Minibinder variants against Activator of Hsp90 ATPase homologue 1/2-like C-terminal domain-containing protein from Ponticaulis

Target sequence: MAKPARPAGCLFQGRGMTMTQTGMLHRTTVLEKSFGVGVAKVFAAWADLDKRSQWNSPSDEVVIKYTEDDFSVGGKDVSLCLVGDQILAEVVGVYHDIVPEERIVYTEIIKTGEGFMLGISQVSVGFTATEAGTDMVVTLQTVALAGGEIIDEVAAGWTASMGKLEEVLAG

Starting binder: MILRDENIVSEIVADTEKKRAIIKAIDEETGKSVEEEVKAKSKSDLFGEIAAKNMEIALRYLRPR

Here is the predicted structure of the unmutated complex.
Amino acid sequence: MAKPARPAGCLFQGRGMTMTQTGMLHRTTVLEKSFGVGVAKVFAAWADLDKRSQWNSPSDEVVIKYTEDDFSVGGKDVSLCLVGDQILAEVVGVYHDIVPEERIVYTEIIKTGEGFMLGISQVSVGFTATEAGTDMVVTLQTVALAGGEIIDEVAAGWTASMGKLEEVLAG
Amino acid sequence: MILRDENIVSEIVADTEKKRAIIKAIDEETGKSVEEEVKAKSKSDLFGEIAAKNMEIALRYLRPR
């Protein structure tokens, strides 16, 4: 019996966790996080590539490197998800809406290093200034195109990155 | 941090200096809850380990296939 190609995720490659193989799935995941710093600082951590690169890798082992970055409406970024020298994924993002200190909306197309389509994620980020600092909400709407593992892996990668964002902003 | 993924809501509280975190997850449809501790080898790996444990908890609540 032939097996379909197993989708690879940035965070969990090689951990032995799998979901059943199935057809196309979709899921909405919402992450809410509060920071003790002002909205301008939180927003700059997304807008500035040097700052974004400090928090967007989910671990020391799984590293995100950008090969293109254009943080503007209609702009494109290209990043690689790396473990050592192995490219596990290529992510192409296109920015659709950027309102400084209020929101960022963009689409990610996620492929393996060989170009096999894994999924598409619509990402919406909202920022709200508060008395204590900033509330941020990330909404991920992900369509899995080669088995449902990518949905969990996208959610997990974002969860890890949001924790690192808190660390970067606290330093 | 609060993560909502379908009916599972997870509250994640990390102590980066101690390389530890607590994940409290509840299935809002059944009321079943789980609390798990995460311990990481390094500060920089902590949030990856948190994400892995949170996914494992979600799989346990989202019926095995």

All structures and effects on binding described here come from computation rather than measurement.

Step 1. Problem: What does L3V, in the binder's first strand, do to the starting design? Solution: Predicted affinity rises sharply. L3 rests against target T29 and L31, whereas V3 touches only L31. Elsewhere, binder R63 comes near the like-charged target R27. These contacts do not explain the gain, though valine's preference for strands may contribute. This variant becomes the working design.

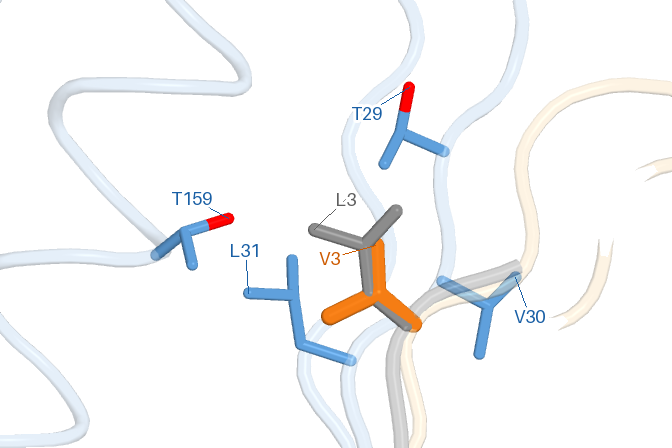
L3V beside target T29, V30, L31 and T159, with the old side chain gray, the new one orange and target residues blue. Here and below, any dashes link polar atoms that lie close in one sampled model; the text counts only contacts that most of the models share.

Step 2. Problem: How does F47L, in the binder's helix, fare? Solution: It is predicted to weaken binding greatly. F47 lies across A160, G163, K164 and E167 of a target helix. With leucine the binder cannot be placed reliably, which suggests that hydrophobicity alone is not enough here. The mutation is dropped.

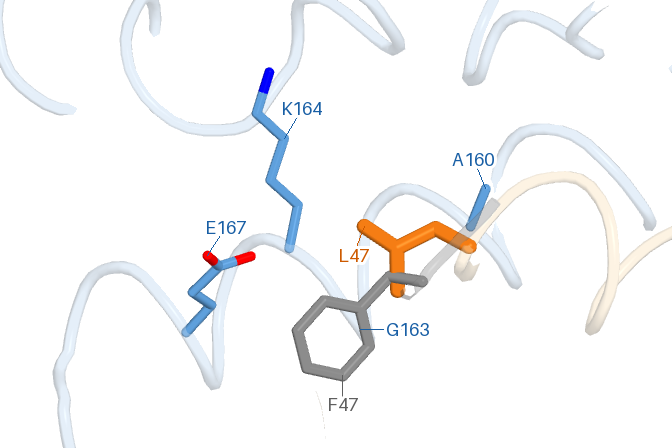
F47L with target A160, G163, K164 and E167.

Step 3. Problem: What happens when D5E lengthens an acidic side chain in the binder's first strand? Solution: Predicted affinity is far lower. D5 sits against target R27 and forms a salt bridge with it. Glutamate keeps the charge, but the variant has no dependable modelled position, so the cause is unclear. D5 stays.

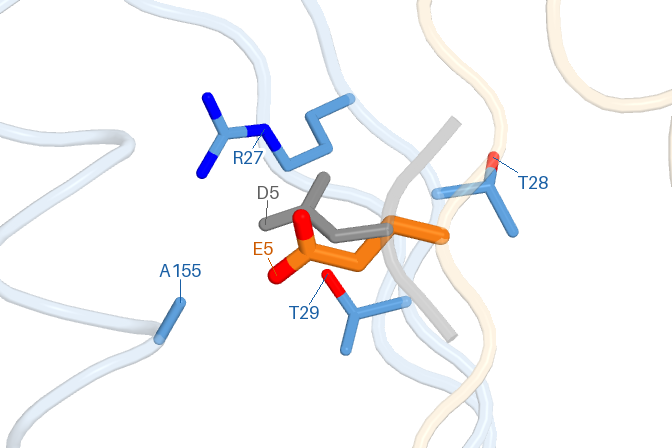
D5E near target R27, T28, T29 and A155.

Step 4. Problem: What if F47D replaces the ring on the binder's helix with a short acid? Solution: This is predicted to improve binding. D47 still touches target A160, G163 and K164 and adds a salt bridge to K164, which may outweigh repulsion from nearby target E167. The binder also shifts: its D5 gains a hydrogen bond to target T29, while its T16 loses packing and a hydrogen bond with E167. F47D joins the working design.

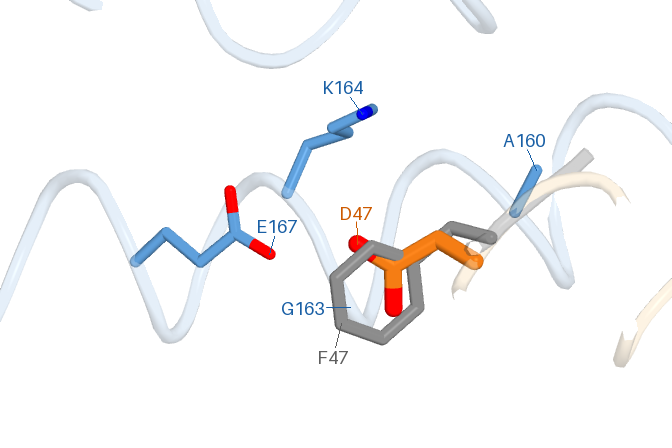
F47D facing target A160, G163, K164 and E167.

Step 5. Problem: With D47 in the binder, what does D5E do? Solution: Predicted affinity is about the same. E5 keeps the salt bridge to target R27 and the hydrogen bond to target T29, and also leans against T29. The contrast with step 3 shows that a mutation's effect can depend on the rest of the binder. The working design keeps D5.

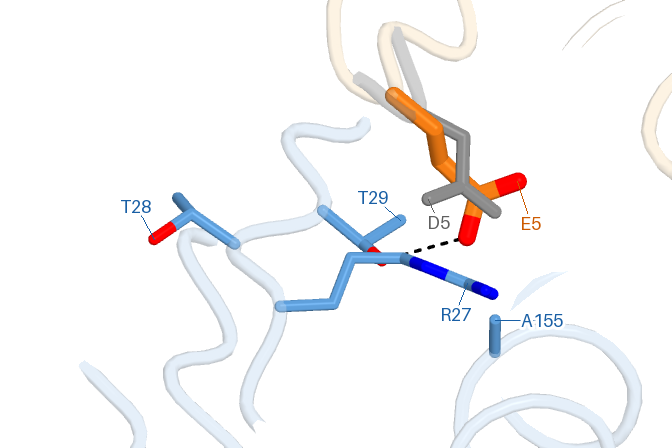
D5E alongside target R27, T28, T29 and A155.

Step 6. Problem: What follows from E6R, a charge reversal in the loop after the binder's first strand? Solution: Predicted affinity hardly moves. Both side chains touch target R27, although arginine brings a like charge to it, and binder D5 loses its hydrogen bond to target T29. Charge at position 6 therefore seems to matter little. E6R is set aside.

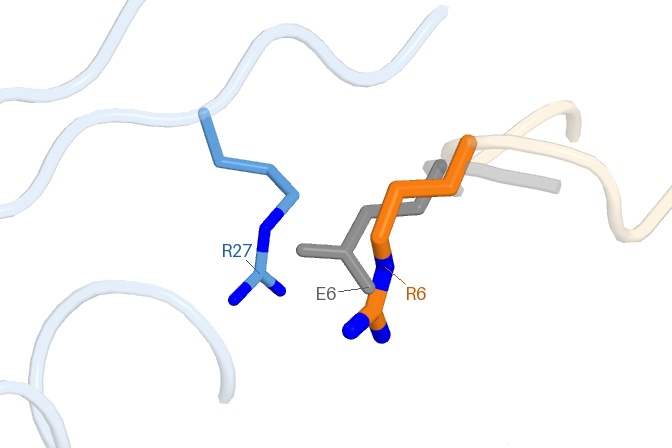
E6R next to target R27.

Step 7. Problem: How does M1I+D47W, in the binder's first strand and helix, compare? Solution: Predicted affinity falls steeply. I1 touches target K33 and M162, as M1 does. W47 hydrogen-bonds to target E167 and the backbone of G163 but gives up the K164 salt bridge. Binder T16 gains a hydrogen bond to E167, while binder I2 loses its packing against target E32 and binder D5 its hydrogen bond to target T29. The missing salt bridge is a plausible cause, but neither mutation is tested alone. Both are dropped.

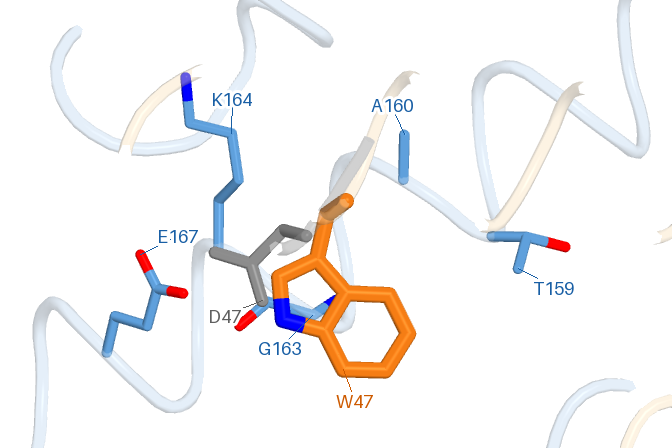
D47W among target T159, A160, G163, K164 and E167.

Step 8. Problem: What does I2V+R4P do in the binder's first strand? Solution: The pair is predicted to impair binding severely. Binder I2 and R4 make backbone hydrogen bonds with target E32 and V30, respectively, pairing strand with strand. The variant yields no trustworthy complex. Proline lacks a backbone NH and could disrupt this pairing, although I2V may share the blame. Neither is kept.

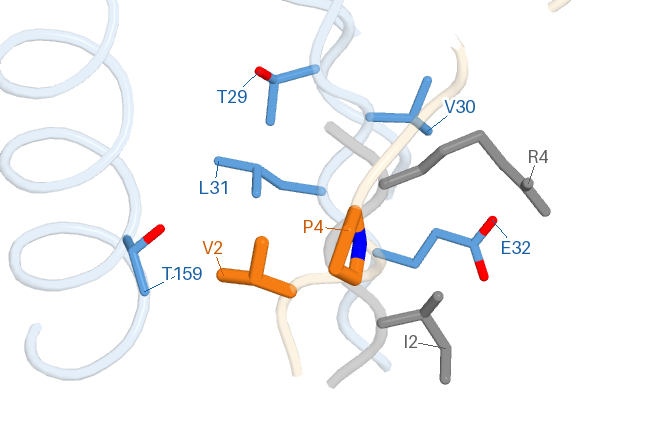
I2V+R4P with target T29, V30, L31, E32 and T159.

Step 9. Problem: What about R4M alone, in the same strand? Solution: Predicted affinity is much lower, and the binder's placement becomes uncertain. Methionine could in principle make the same backbone hydrogen bond to target V30, so that contact does not account for the loss. The binder retains R4.

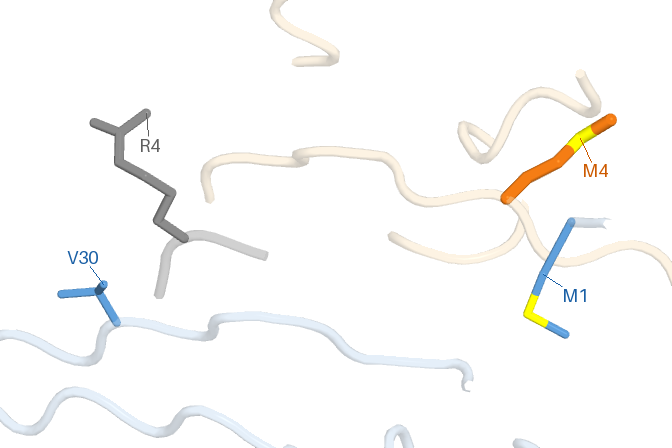
R4M laid onto the earlier design's pose, with target M1 and V30.

Step 10. Problem: How does D47M, in the binder's helix, affect the working design? Solution: It is predicted to weaken binding substantially. M47 still meets target A160, G163 and K164 but cannot form the salt bridge. The binder moves, bringing its E56 and L59 against target M17 and M19, respectively, and breaking the hydrogen bond from its D5 to target T29. The added packing apparently cannot replace these polar contacts, and D47 stays.

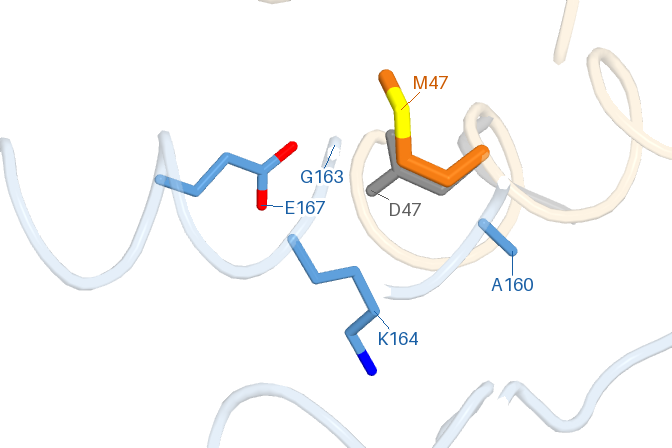
D47M with target A160, G163, K164 and E167, the old binder laid onto the new pose.

Step 11. Problem: What comes of E6G+T16R, both in binder loops? Solution: Predicted affinity is higher. Where E6 touches target R27, G6 instead makes a backbone hydrogen bond with target T28, apparently extending the strand pairing. T16 only grazes target E167, whereas the longer, positive R16 forms a salt bridge with it. Either mutation or both could be responsible, and both enter the working design.

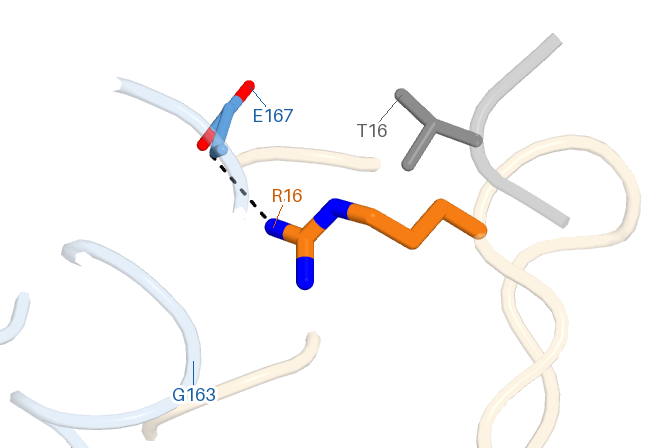
T16R near target G163 and E167.

Step 12. Problem: What is the effect of R63Y, in the binder's C-terminal tail? Solution: Predicted affinity falls. R63 lies near the positive target R27, while Y63 just brushes target Q21. Removing a like charge might be expected to help, so the contacts leave this result unexplained. R63 is retained.

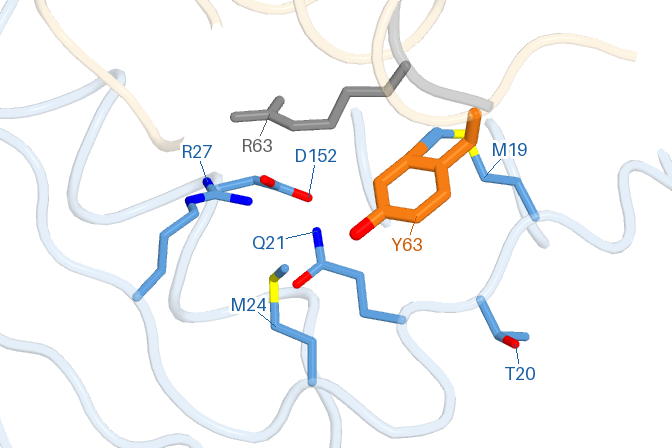
R63Y with target M19, T20, Q21, M24, R27 and D152.

Step 13. Problem: How does R65H, at the binder's C-terminus, fare? Solution: Binding is predicted to be essentially unchanged. Neither arginine nor histidine makes a consistent contact with the target here, which probably explains the indifference. The working design keeps R65.

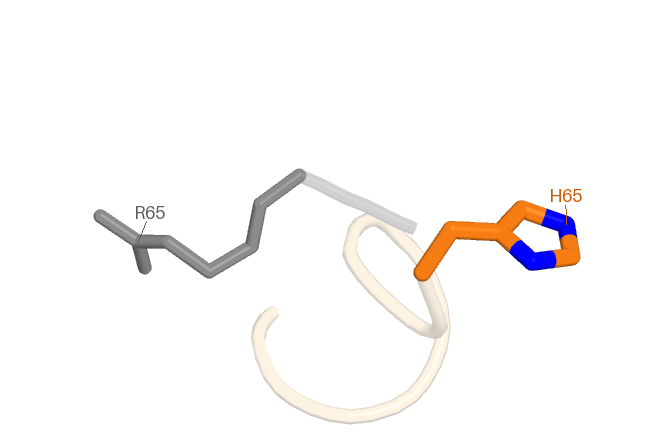
R65H, with the old binder laid onto the new pose and no target residue close enough to draw.

Step 14. Problem: What happens when G6Y puts a ring in the loop after the binder's first strand? Solution: Predicted affinity falls a long way. G6 pairs with the backbone of target T28, and with tyrosine no reliable arrangement of the complex emerges. The ring may fit poorly there, or the loop may need glycine's flexibility to reach T28. G6Y is dropped.

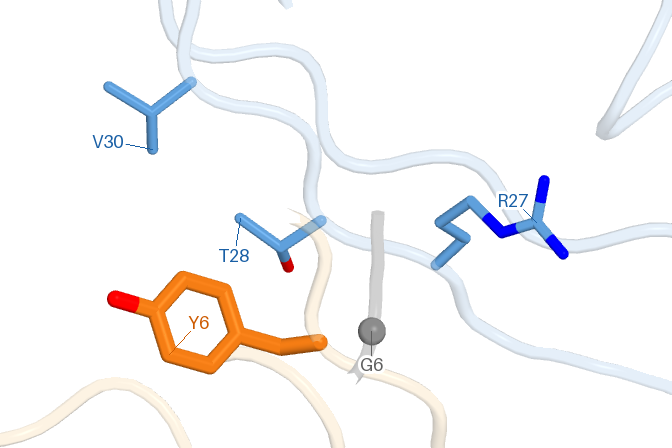
G6Y beside target R27, T28 and V30.

Step 15. Problem: What does G6V do at the same binder position? Solution: It too is predicted to impair binding heavily. The binder cannot be positioned with confidence, leaving the fate of the bond to target T28 unknown. Size alone is an unlikely explanation, since glutamate and arginine both fit here in earlier designs; branched or aromatic shapes may be harder to accommodate. G6 stays.

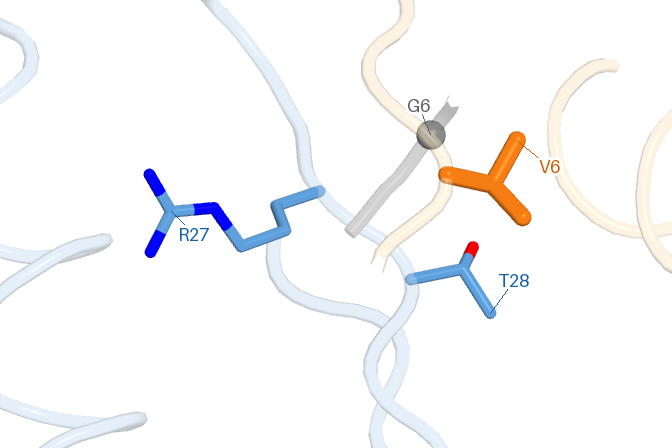
G6V beside target R27 and T28.

Step 16. Problem: What results from I2W+D47T, in the binder's first strand and helix? Solution: Predicted affinity is far lower. W2 keeps the backbone hydrogen bond to target E32 but lacks isoleucine's packing there. T47 touches only target G163, giving up A160 and the K164 salt bridge. Binder S44 also loses its backbone hydrogen bond to K164, while binder M1 gains contact with target T159. Both mutated sites lose contacts, so either may be at fault. Neither mutation is kept.

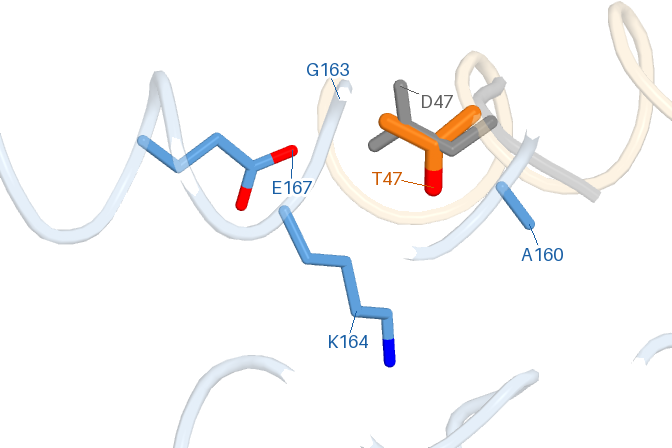
D47T facing target A160, G163, K164 and E167.

Step 17. Problem: How does V3E+D47F, in the same strand and helix, compare? Solution: It is predicted to weaken binding greatly. E3 keeps valine's contact with target L31, touches T29 and hydrogen-bonds to T159. F47 covers target A160, G163 and E167, without the K164 salt bridge. Binder M1 reaches target T159, but hydrogen bonds from binder D5 to target T29 and from binder S44 to K164 disappear. A charge beside hydrophobic L31 may be costly, and step 4 suggests that D47F contributes too. Both are dropped.

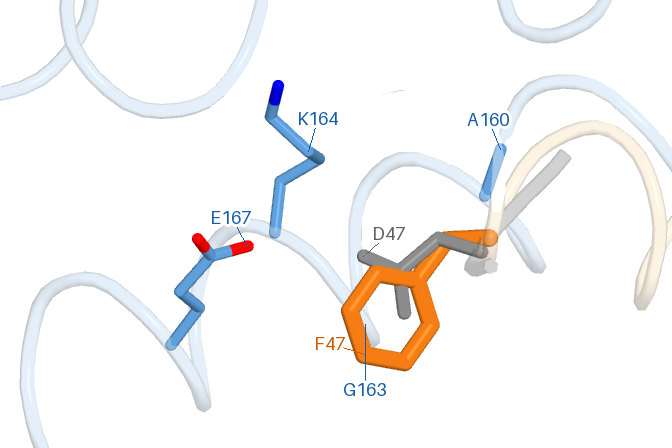
D47F with target A160, G163, K164 and E167.

Step 18. Problem: What if A51G removes a methyl group from the binder's helix? Solution: Predicted affinity holds about steady. A51 nestles against target A156, T159 and A160, which G51 only skims. Binder D47 loses contact with A160, while binder S44 gains a hydrogen bond to target K164 that may compensate. The working design keeps A51.

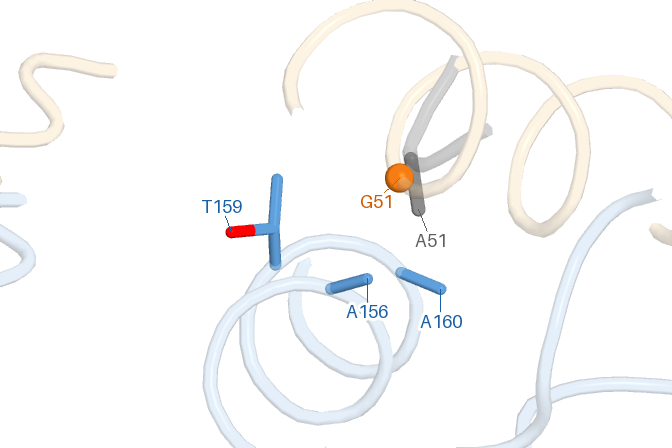
A51G opposite target A156, T159 and A160.

The best design overall is the one from step 11, carrying L3V+E6G+T16R+F47D. Its predicted affinity is far higher than that of the starting design, and its interface is modelled with confidence.

Final sequence: MIVRDGNIVSEIVADREKKRAIIKAIDEETGKSVEEEVKAKSKSDLDGEIAAKNMEIALRYLRPR

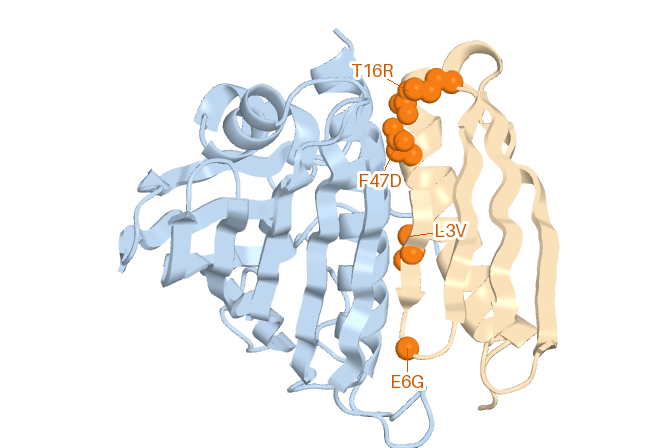
The whole final complex, with the target pale blue, the binder pale orange and side chains that differ from the start as orange spheres.

Against this target, the predictions favor a binder strand paired with the target's own, through backbone hydrogen bonds from binder I2, R4 and G6 to target E32, V30 and T28. Along it, they prefer a compact hydrophobic valine at position 3 against target L31, arginine over methionine at 4, and glycine over tyrosine or valine at 6. Binder M1 rests on target K33 and M162. An acid at position 5 meets target R27, with aspartate the safer choice, since glutamate matches it in only one of two backgrounds.

On the target's helical surface, the predictions favor complementary charges: a short acid at binder position 47 for target K164 and probably arginine at 16 for target E167, although that mutation is tested only with E6G. Binder S44 adds hydrogen bonds to target D60 and K164, and binder M55 lies against target D152. Binder position 51 accepts alanine or glycine, position 65 seems unimportant, and position 63 does better with arginine than with tyrosine.

The predictions argue against leucine or methionine at binder position 47 and against tyrosine or valine at 6. They also caution against tryptophan at 2, an acid at 3, proline at 4 and tryptophan or threonine at 47, though that evidence comes only from paired mutations.